Tuning an antibody against Francisella ThiS

The target, thiamine biosynthesis protein ThiS from Francisella: MRILFNEKELSFDNSLTITDLLKSQNFEYPCFAVMLNNSFIAKRSYSEVFLKNNDVVVTVQPMQGG

The starting antibody Fv: VH: EVQLQQSGAELVRPGASVKLSCKASGYNFKYRIIHWVKQTPVHGLEWIGAIRKAIDEIVYNQKFKGKATLTADISSTTAYMELRSLTSEDSAVYFCISQGYGTETDYWGQGTTLTVSS VL: DIVMTQSPSSLAVSAGEKVTLSCKSSQSLLYSGNNKNYLAWYQQKPGLSPTLLIYWASTRASGVPDRFTGSGSGTDFTLTITSVQAEDLAVYYCKQGYKLYTFGGGTKLEIK

The heavy chain begins against the target's strand residues M35 and V58 and loop residues E7 and N38. The light chain meets target E28 and P30, and both chains hold the target's tail, Q61 to G66. Numbering is sequential along each chain. All structures and binding changes here are computed, with no measurement to confirm them.

1. What does heavy-chain R52Y + light-chain Y31P do? The arginine hydrogen-bonds to the target's Q61 backbone, and the tyrosine rests on target P30. Prediction: The pair is expected to reduce affinity sharply. No reliable pose emerges, so the cause is uncertain, though both mutations replace interface side chains.

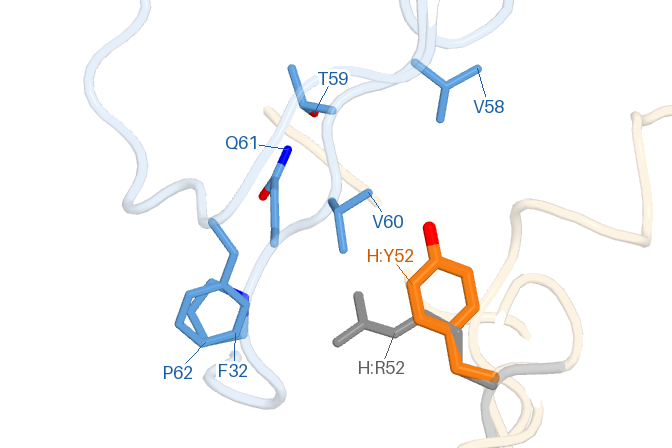
Heavy-chain R52Y near target V60, Q61 and P62, with the old side chain gray, the new one orange and target residues blue. Each close-up shows one of several predicted models, with close polar atoms joined by dashes; the description keeps to bonds found in a majority of the models.

2. How does heavy-chain Y101D + light-chain N34R fare? The tyrosine lies against target N6, E7 and V58, while the asparagine grazes E28 and P30. Prediction: Affinity is expected to fall. The binding geometry is uncertain, but an aspartate near target E7 could be repelled by its like charge.

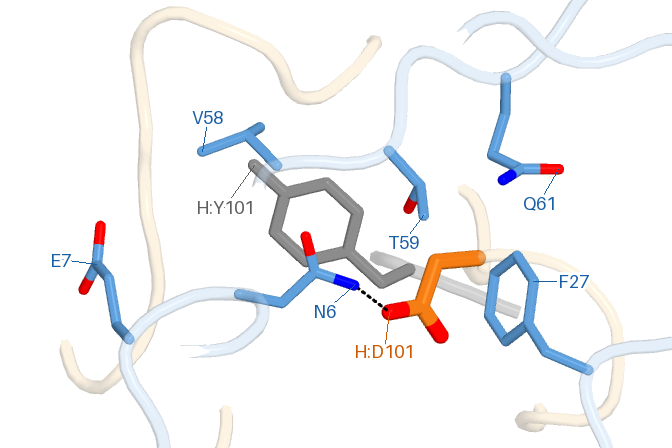
Heavy-chain Y101D near target N6, E7 and V58.

3. What about heavy-chain I55Y + Y101Q? The isoleucine only brushes target V60, and the tyrosine again covers N6, E7 and V58. Prediction: This step is expected to reduce affinity. Without a dependable pose, contacts cannot explain why. The starting antibody remains the best design so far.

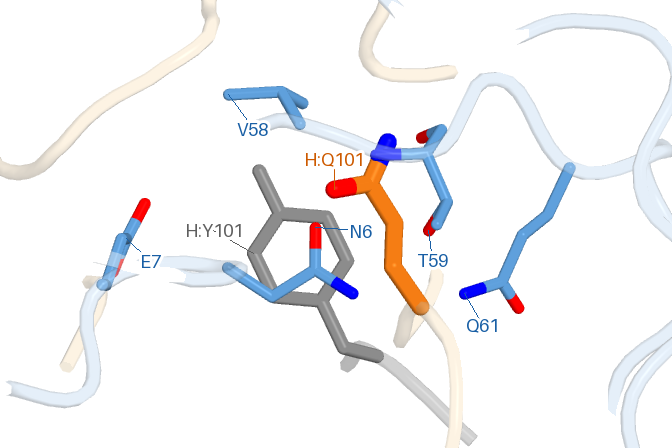
Heavy-chain Y101Q beside target E7, V58 and Q61.

4. What follows from heavy-chain V59Q + light-chain N34I? The valine touches target M63, and the asparagine skims E28 and P30. Prediction: The mutations are expected to enhance affinity, and both carry forward. Glutamine keeps the M63 contact, while isoleucine settles against P30. A nonpolar partner for the proline ring may outweigh losses elsewhere, including light-chain K36's salt bridge to target E28, though neither mutation is tested alone.

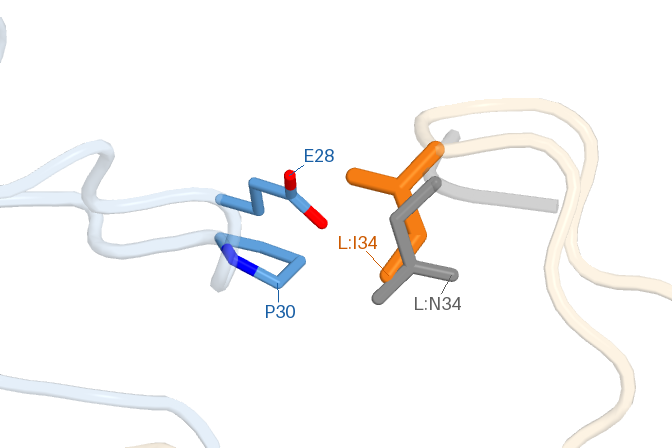
Light-chain N34I beside target E28 and P30.

5. What happens with heavy-chain Y101Q + T105V? The tyrosine contacts target N6, E7 and V58, now hydrogen-bonding to E7. The threonine has no lasting contact. Prediction: Enhanced affinity is expected, making this the best design so far. Glutamine meets target V58 and T59 and bonds to the Q61 backbone, while valine stays off the target. Heavy-chain E104 also engages target Y29 and G66, suggesting a better-seated loop. Y101Q appeared in step 3 too, so the accompanying mutations seem to matter.

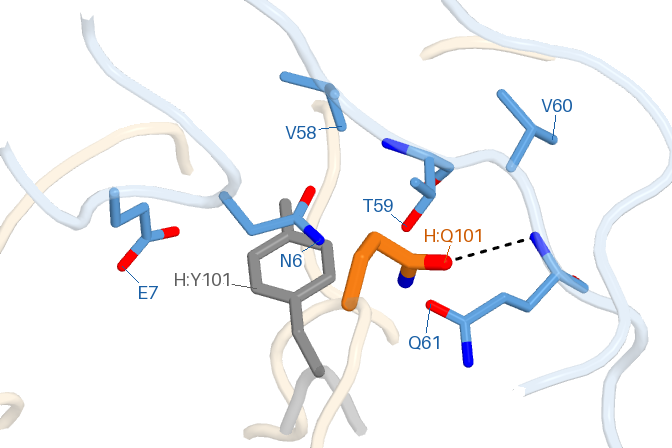
Heavy-chain Y101Q among target V58, T59 and Q61.

6. How does heavy-chain T103Y + light-chain Y101M compare? The threonine grazes target Y29, while the light-chain tyrosine lies on M63 and Q64 and bonds to the Q64 backbone. Prediction: A large drop in affinity is expected. The new tyrosine reaches target Y29, Q61, P62 and Q64, but methionine makes no stable contact, and heavy-chain E104 loses its Y29 packing and G66 bond. Those losses probably outweigh the gains.

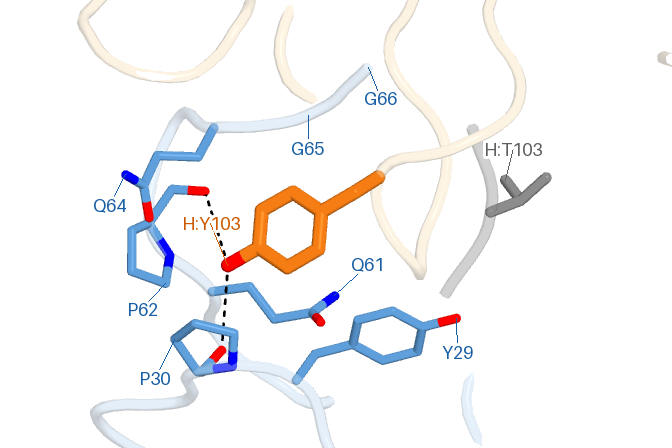
Heavy-chain T103Y near target Y29, Q61, P62 and Q64.

7. What is the effect of heavy-chain N28Y + R52Y? The asparagine brushes target E7, and the arginine bonds to the Q61 backbone. Prediction: This is expected to reduce affinity greatly. Heavy-chain Y28 makes only glancing contacts, Y52 leans on target V60 and M63, and the pose shifts. Aromatic packing seems a poor substitute for the arginine's hydrogen bond.

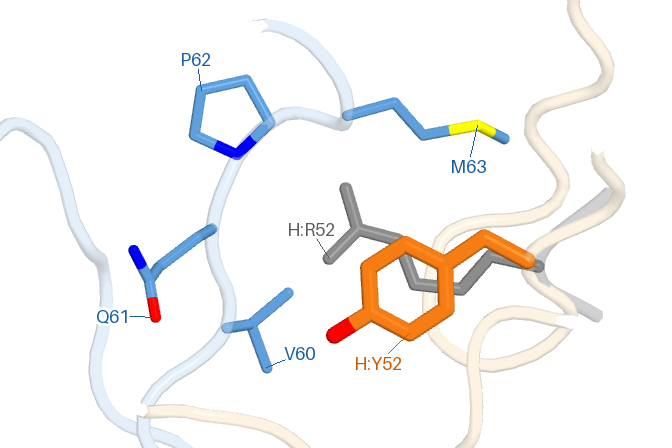
Heavy-chain R52Y alongside target V60 to M63.

8. Where does heavy-chain Y31L + light-chain Y38L lead? The first tyrosine covers target M35 and V58 and bonds to N38. The second lines target Q64 and G65. Prediction: Much weaker binding is expected, with no trustworthy pose. Removing both rings may cost too much contact surface, but their shares cannot be separated.

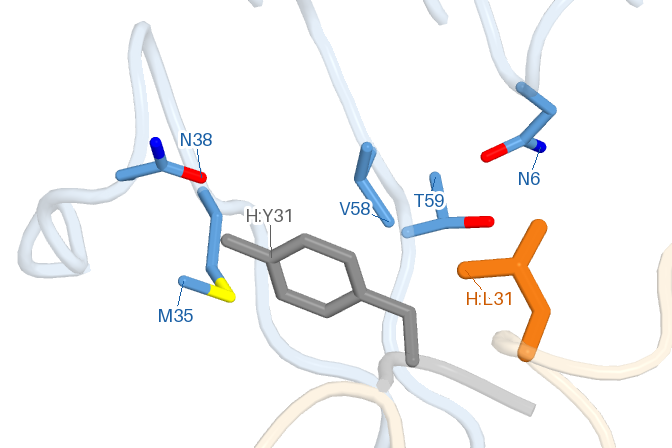
Heavy-chain Y31L near target M35, N38 and V58.

9. What comes of heavy-chain A54L + light-chain Y38S? The alanine has no regular target partner, and the tyrosine lines target Q64 and G65. Prediction: The pair is expected to enhance affinity and joins the best design so far. Leucine reaches target M35, and serine hydrogen-bonds to the G65 backbone. Heavy-chain Y31 trades target M35 and N38 for E7. Plausibly, leucine suits the greasy methionine while a small hydroxyl group suits glycine's accessible backbone.

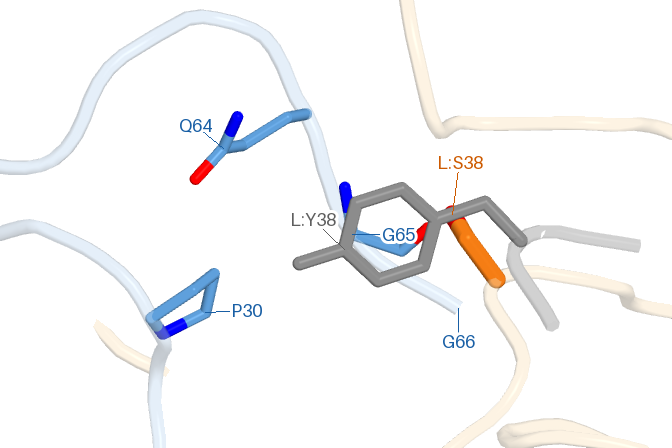
Light-chain Y38S beside target Q64, G65 and G66.

10. What does heavy-chain Q101H + light-chain G97D change? The glutamine touches target V58, and the glycine bonds to G65, backbone to backbone. Prediction: Affinity is expected to fall steeply. No reliable pose is found, though an aspartate might crowd the tail where glycine allows a close approach.

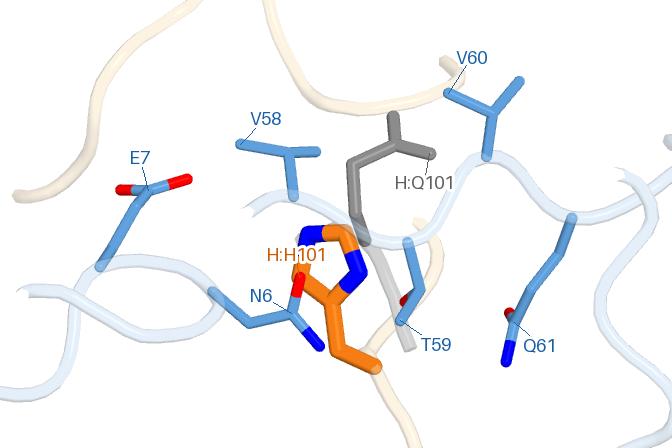
Heavy-chain Q101H near target V58, T59 and Q61.

11. How about heavy-chain G102I + E104Q? The glycine's backbone bonds to target Q61. The glutamate contacts target Y29, G65 and G66, hydrogen-bonding to Y29 and the G66 backbone. Prediction: These are expected to reduce affinity substantially. Isoleucine finds target N6 and F27, but glutamine keeps only the G66 bond, and heavy-chain R32 loses its salt bridge to target E7. Altering this loop may unsettle the wider interface.

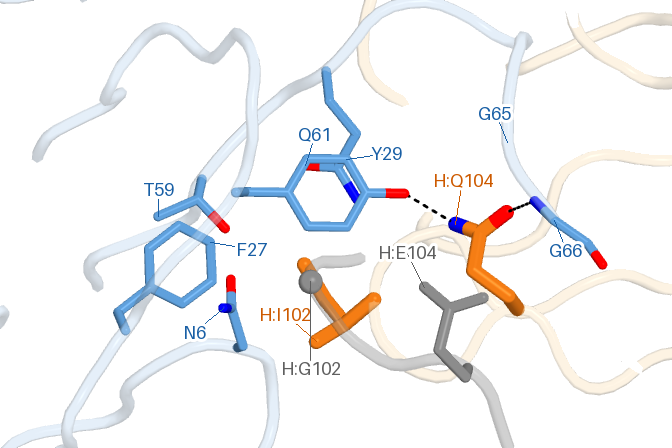
Heavy-chain G102I + E104Q with target N6, F27, Y29, Q61 and G66.

12. What results from heavy-chain L54A + light-chain S38K? The leucine rests on target M35, and the serine bonds to the G65 backbone. Prediction: Far lower affinity is expected. Alanine scarcely reaches M35, and lysine finds no steady partner. This supports the value of the contacts from step 9, without showing which matters more.

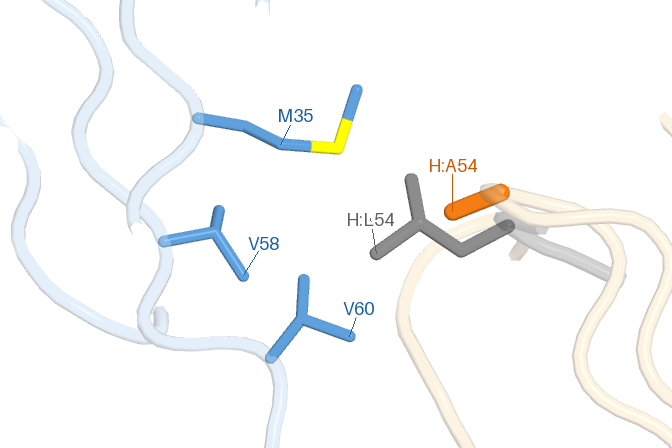
Heavy-chain L54A near target M35, V58 and V60.

13. How does the antibody respond to heavy-chain I33H + R52D? The isoleucine sits against target M63, and the arginine bonds to the Q61 backbone. Prediction: The step is expected to reduce affinity severely. The pose is unresolved, but histidine may be too polar for M63, and aspartate cannot donate hydrogen bonds as arginine does.

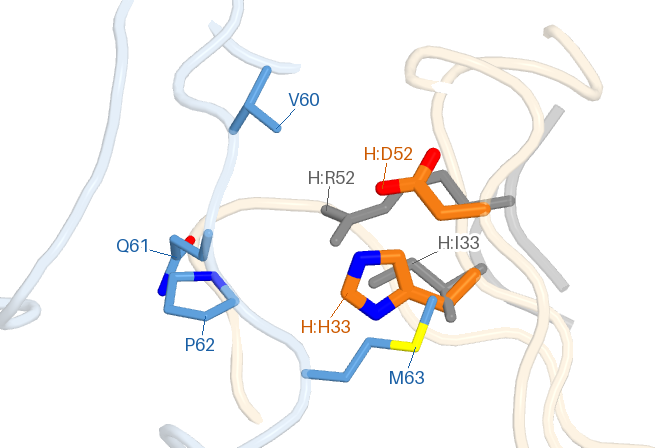
Heavy-chain I33H + R52D alongside target V60 to M63.

14. What does heavy-chain A50V + light-chain L100P bring? The alanine contacts target M63, which the leucine just grazes. Prediction: Reduced affinity is expected. Valine still meets M63, while proline has no stable contact. Heavy-chain Q59 leaves M63, and heavy-chain E104 loses its G65 contact and G66 bond. Extra bulk or a stiffer loop may disturb the tail's fit.

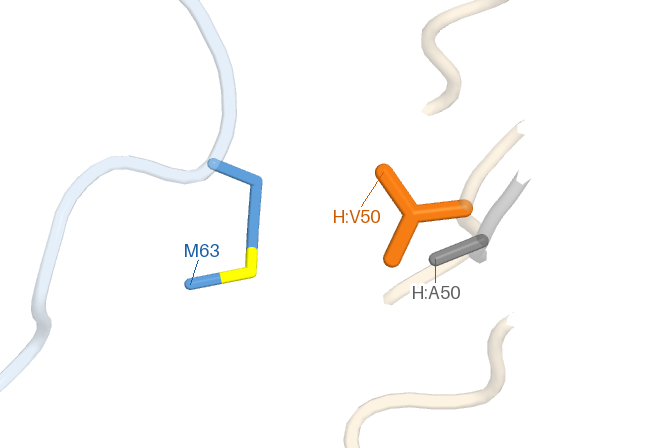
Heavy-chain A50V beside target M63.

15. What happens with heavy-chain I33F + R52T? Again, the original residues hold target M63 and the Q61 backbone. Prediction: A major loss of affinity is expected, and no clear pose emerges. Phenylalanine may be too bulky, and threonine is probably too short to replace the arginine's bond.

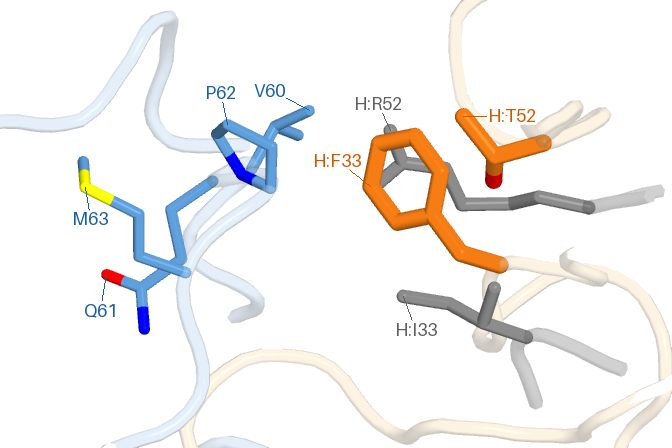
Heavy-chain I33F + R52T alongside target V60 to M63.

16. How does heavy-chain I55V + light-chain Y31W turn out? The isoleucine now contacts target F40 and V60, while the tyrosine rests on P30 and bonds to Q64. Prediction: The pair is expected to reduce affinity. Valine keeps the same partners, and tryptophan covers target P30, Q64 and G65 without the hydrogen bond. Losing that bond, and light-chain I34's contact with target Y29, may explain the decline.

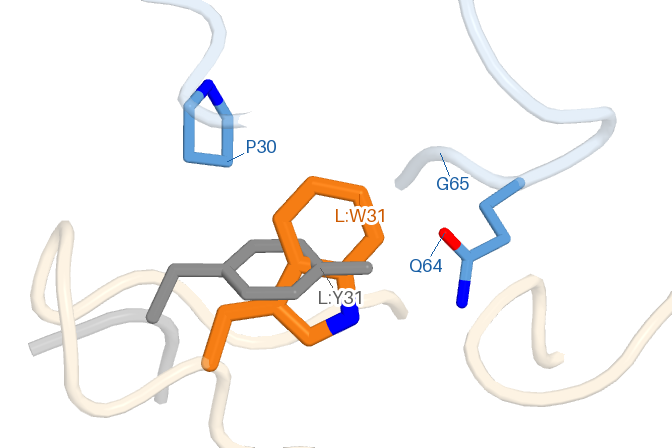
Light-chain Y31W beside target P30, Q64 and G65.

The best design overall comes from step 9 and is predicted to bind far better than the start. It carries heavy-chain A54L + V59Q + Y101Q + T105V and light-chain N34I + Y38S.

Its sequence: VH: EVQLQQSGAELVRPGASVKLSCKASGYNFKYRIIHWVKQTPVHGLEWIGAIRKLIDEIQYNQKFKGKATLTADISSTTAYMELRSLTSEDSAVYFCISQGQGTEVDYWGQGTTLTVSS VL: DIVMTQSPSSLAVSAGEKVTLSCKSSQSLLYSGINKNSLAWYQQKPGLSPTLLIYWASTRASGVPDRFTGSGSGTDFTLTITSVQAEDLAVYYCKQGYKLYTFGGGTKLEIK

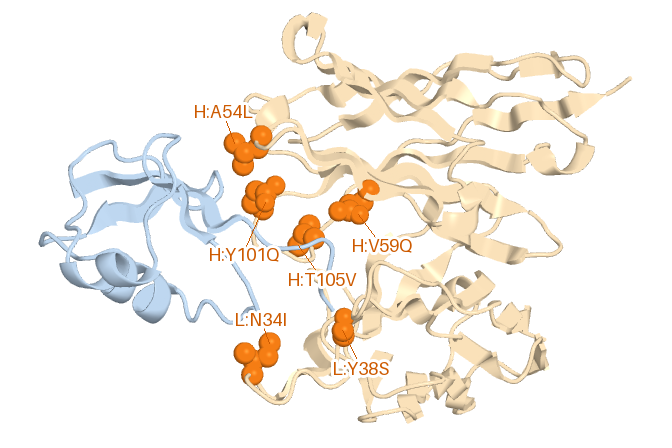
The final complex, with the target pale blue, the antibody pale orange and side chains that differ from the start as orange spheres.

What does this target want? The predictions favor hydrogen bonds along its tail: heavy-chain R52 and G102 to Q61, light-chain Y31 and Y101 to Q64, small light-chain S38 and G97 to G65, and heavy-chain E104 and light-chain W56 to G66.

They also favor modest nonpolar side chains on the target's greasy patches: heavy-chain I33 and A50 at M63, L54 at M35 and I55 at F40 and V60, plus light-chain I34 at Y29 and P30. Positively charged heavy-chain R32 and light-chain K36 pair with target E7 and E28.

Because mutations came in pairs, lessons about single positions remain inferences. Still, the predictions argue against replacing heavy-chain R52, enlarging the glycines that meet the tail, crowding target M63, or trading hydrogen bonds to the tail for more aromatic packing.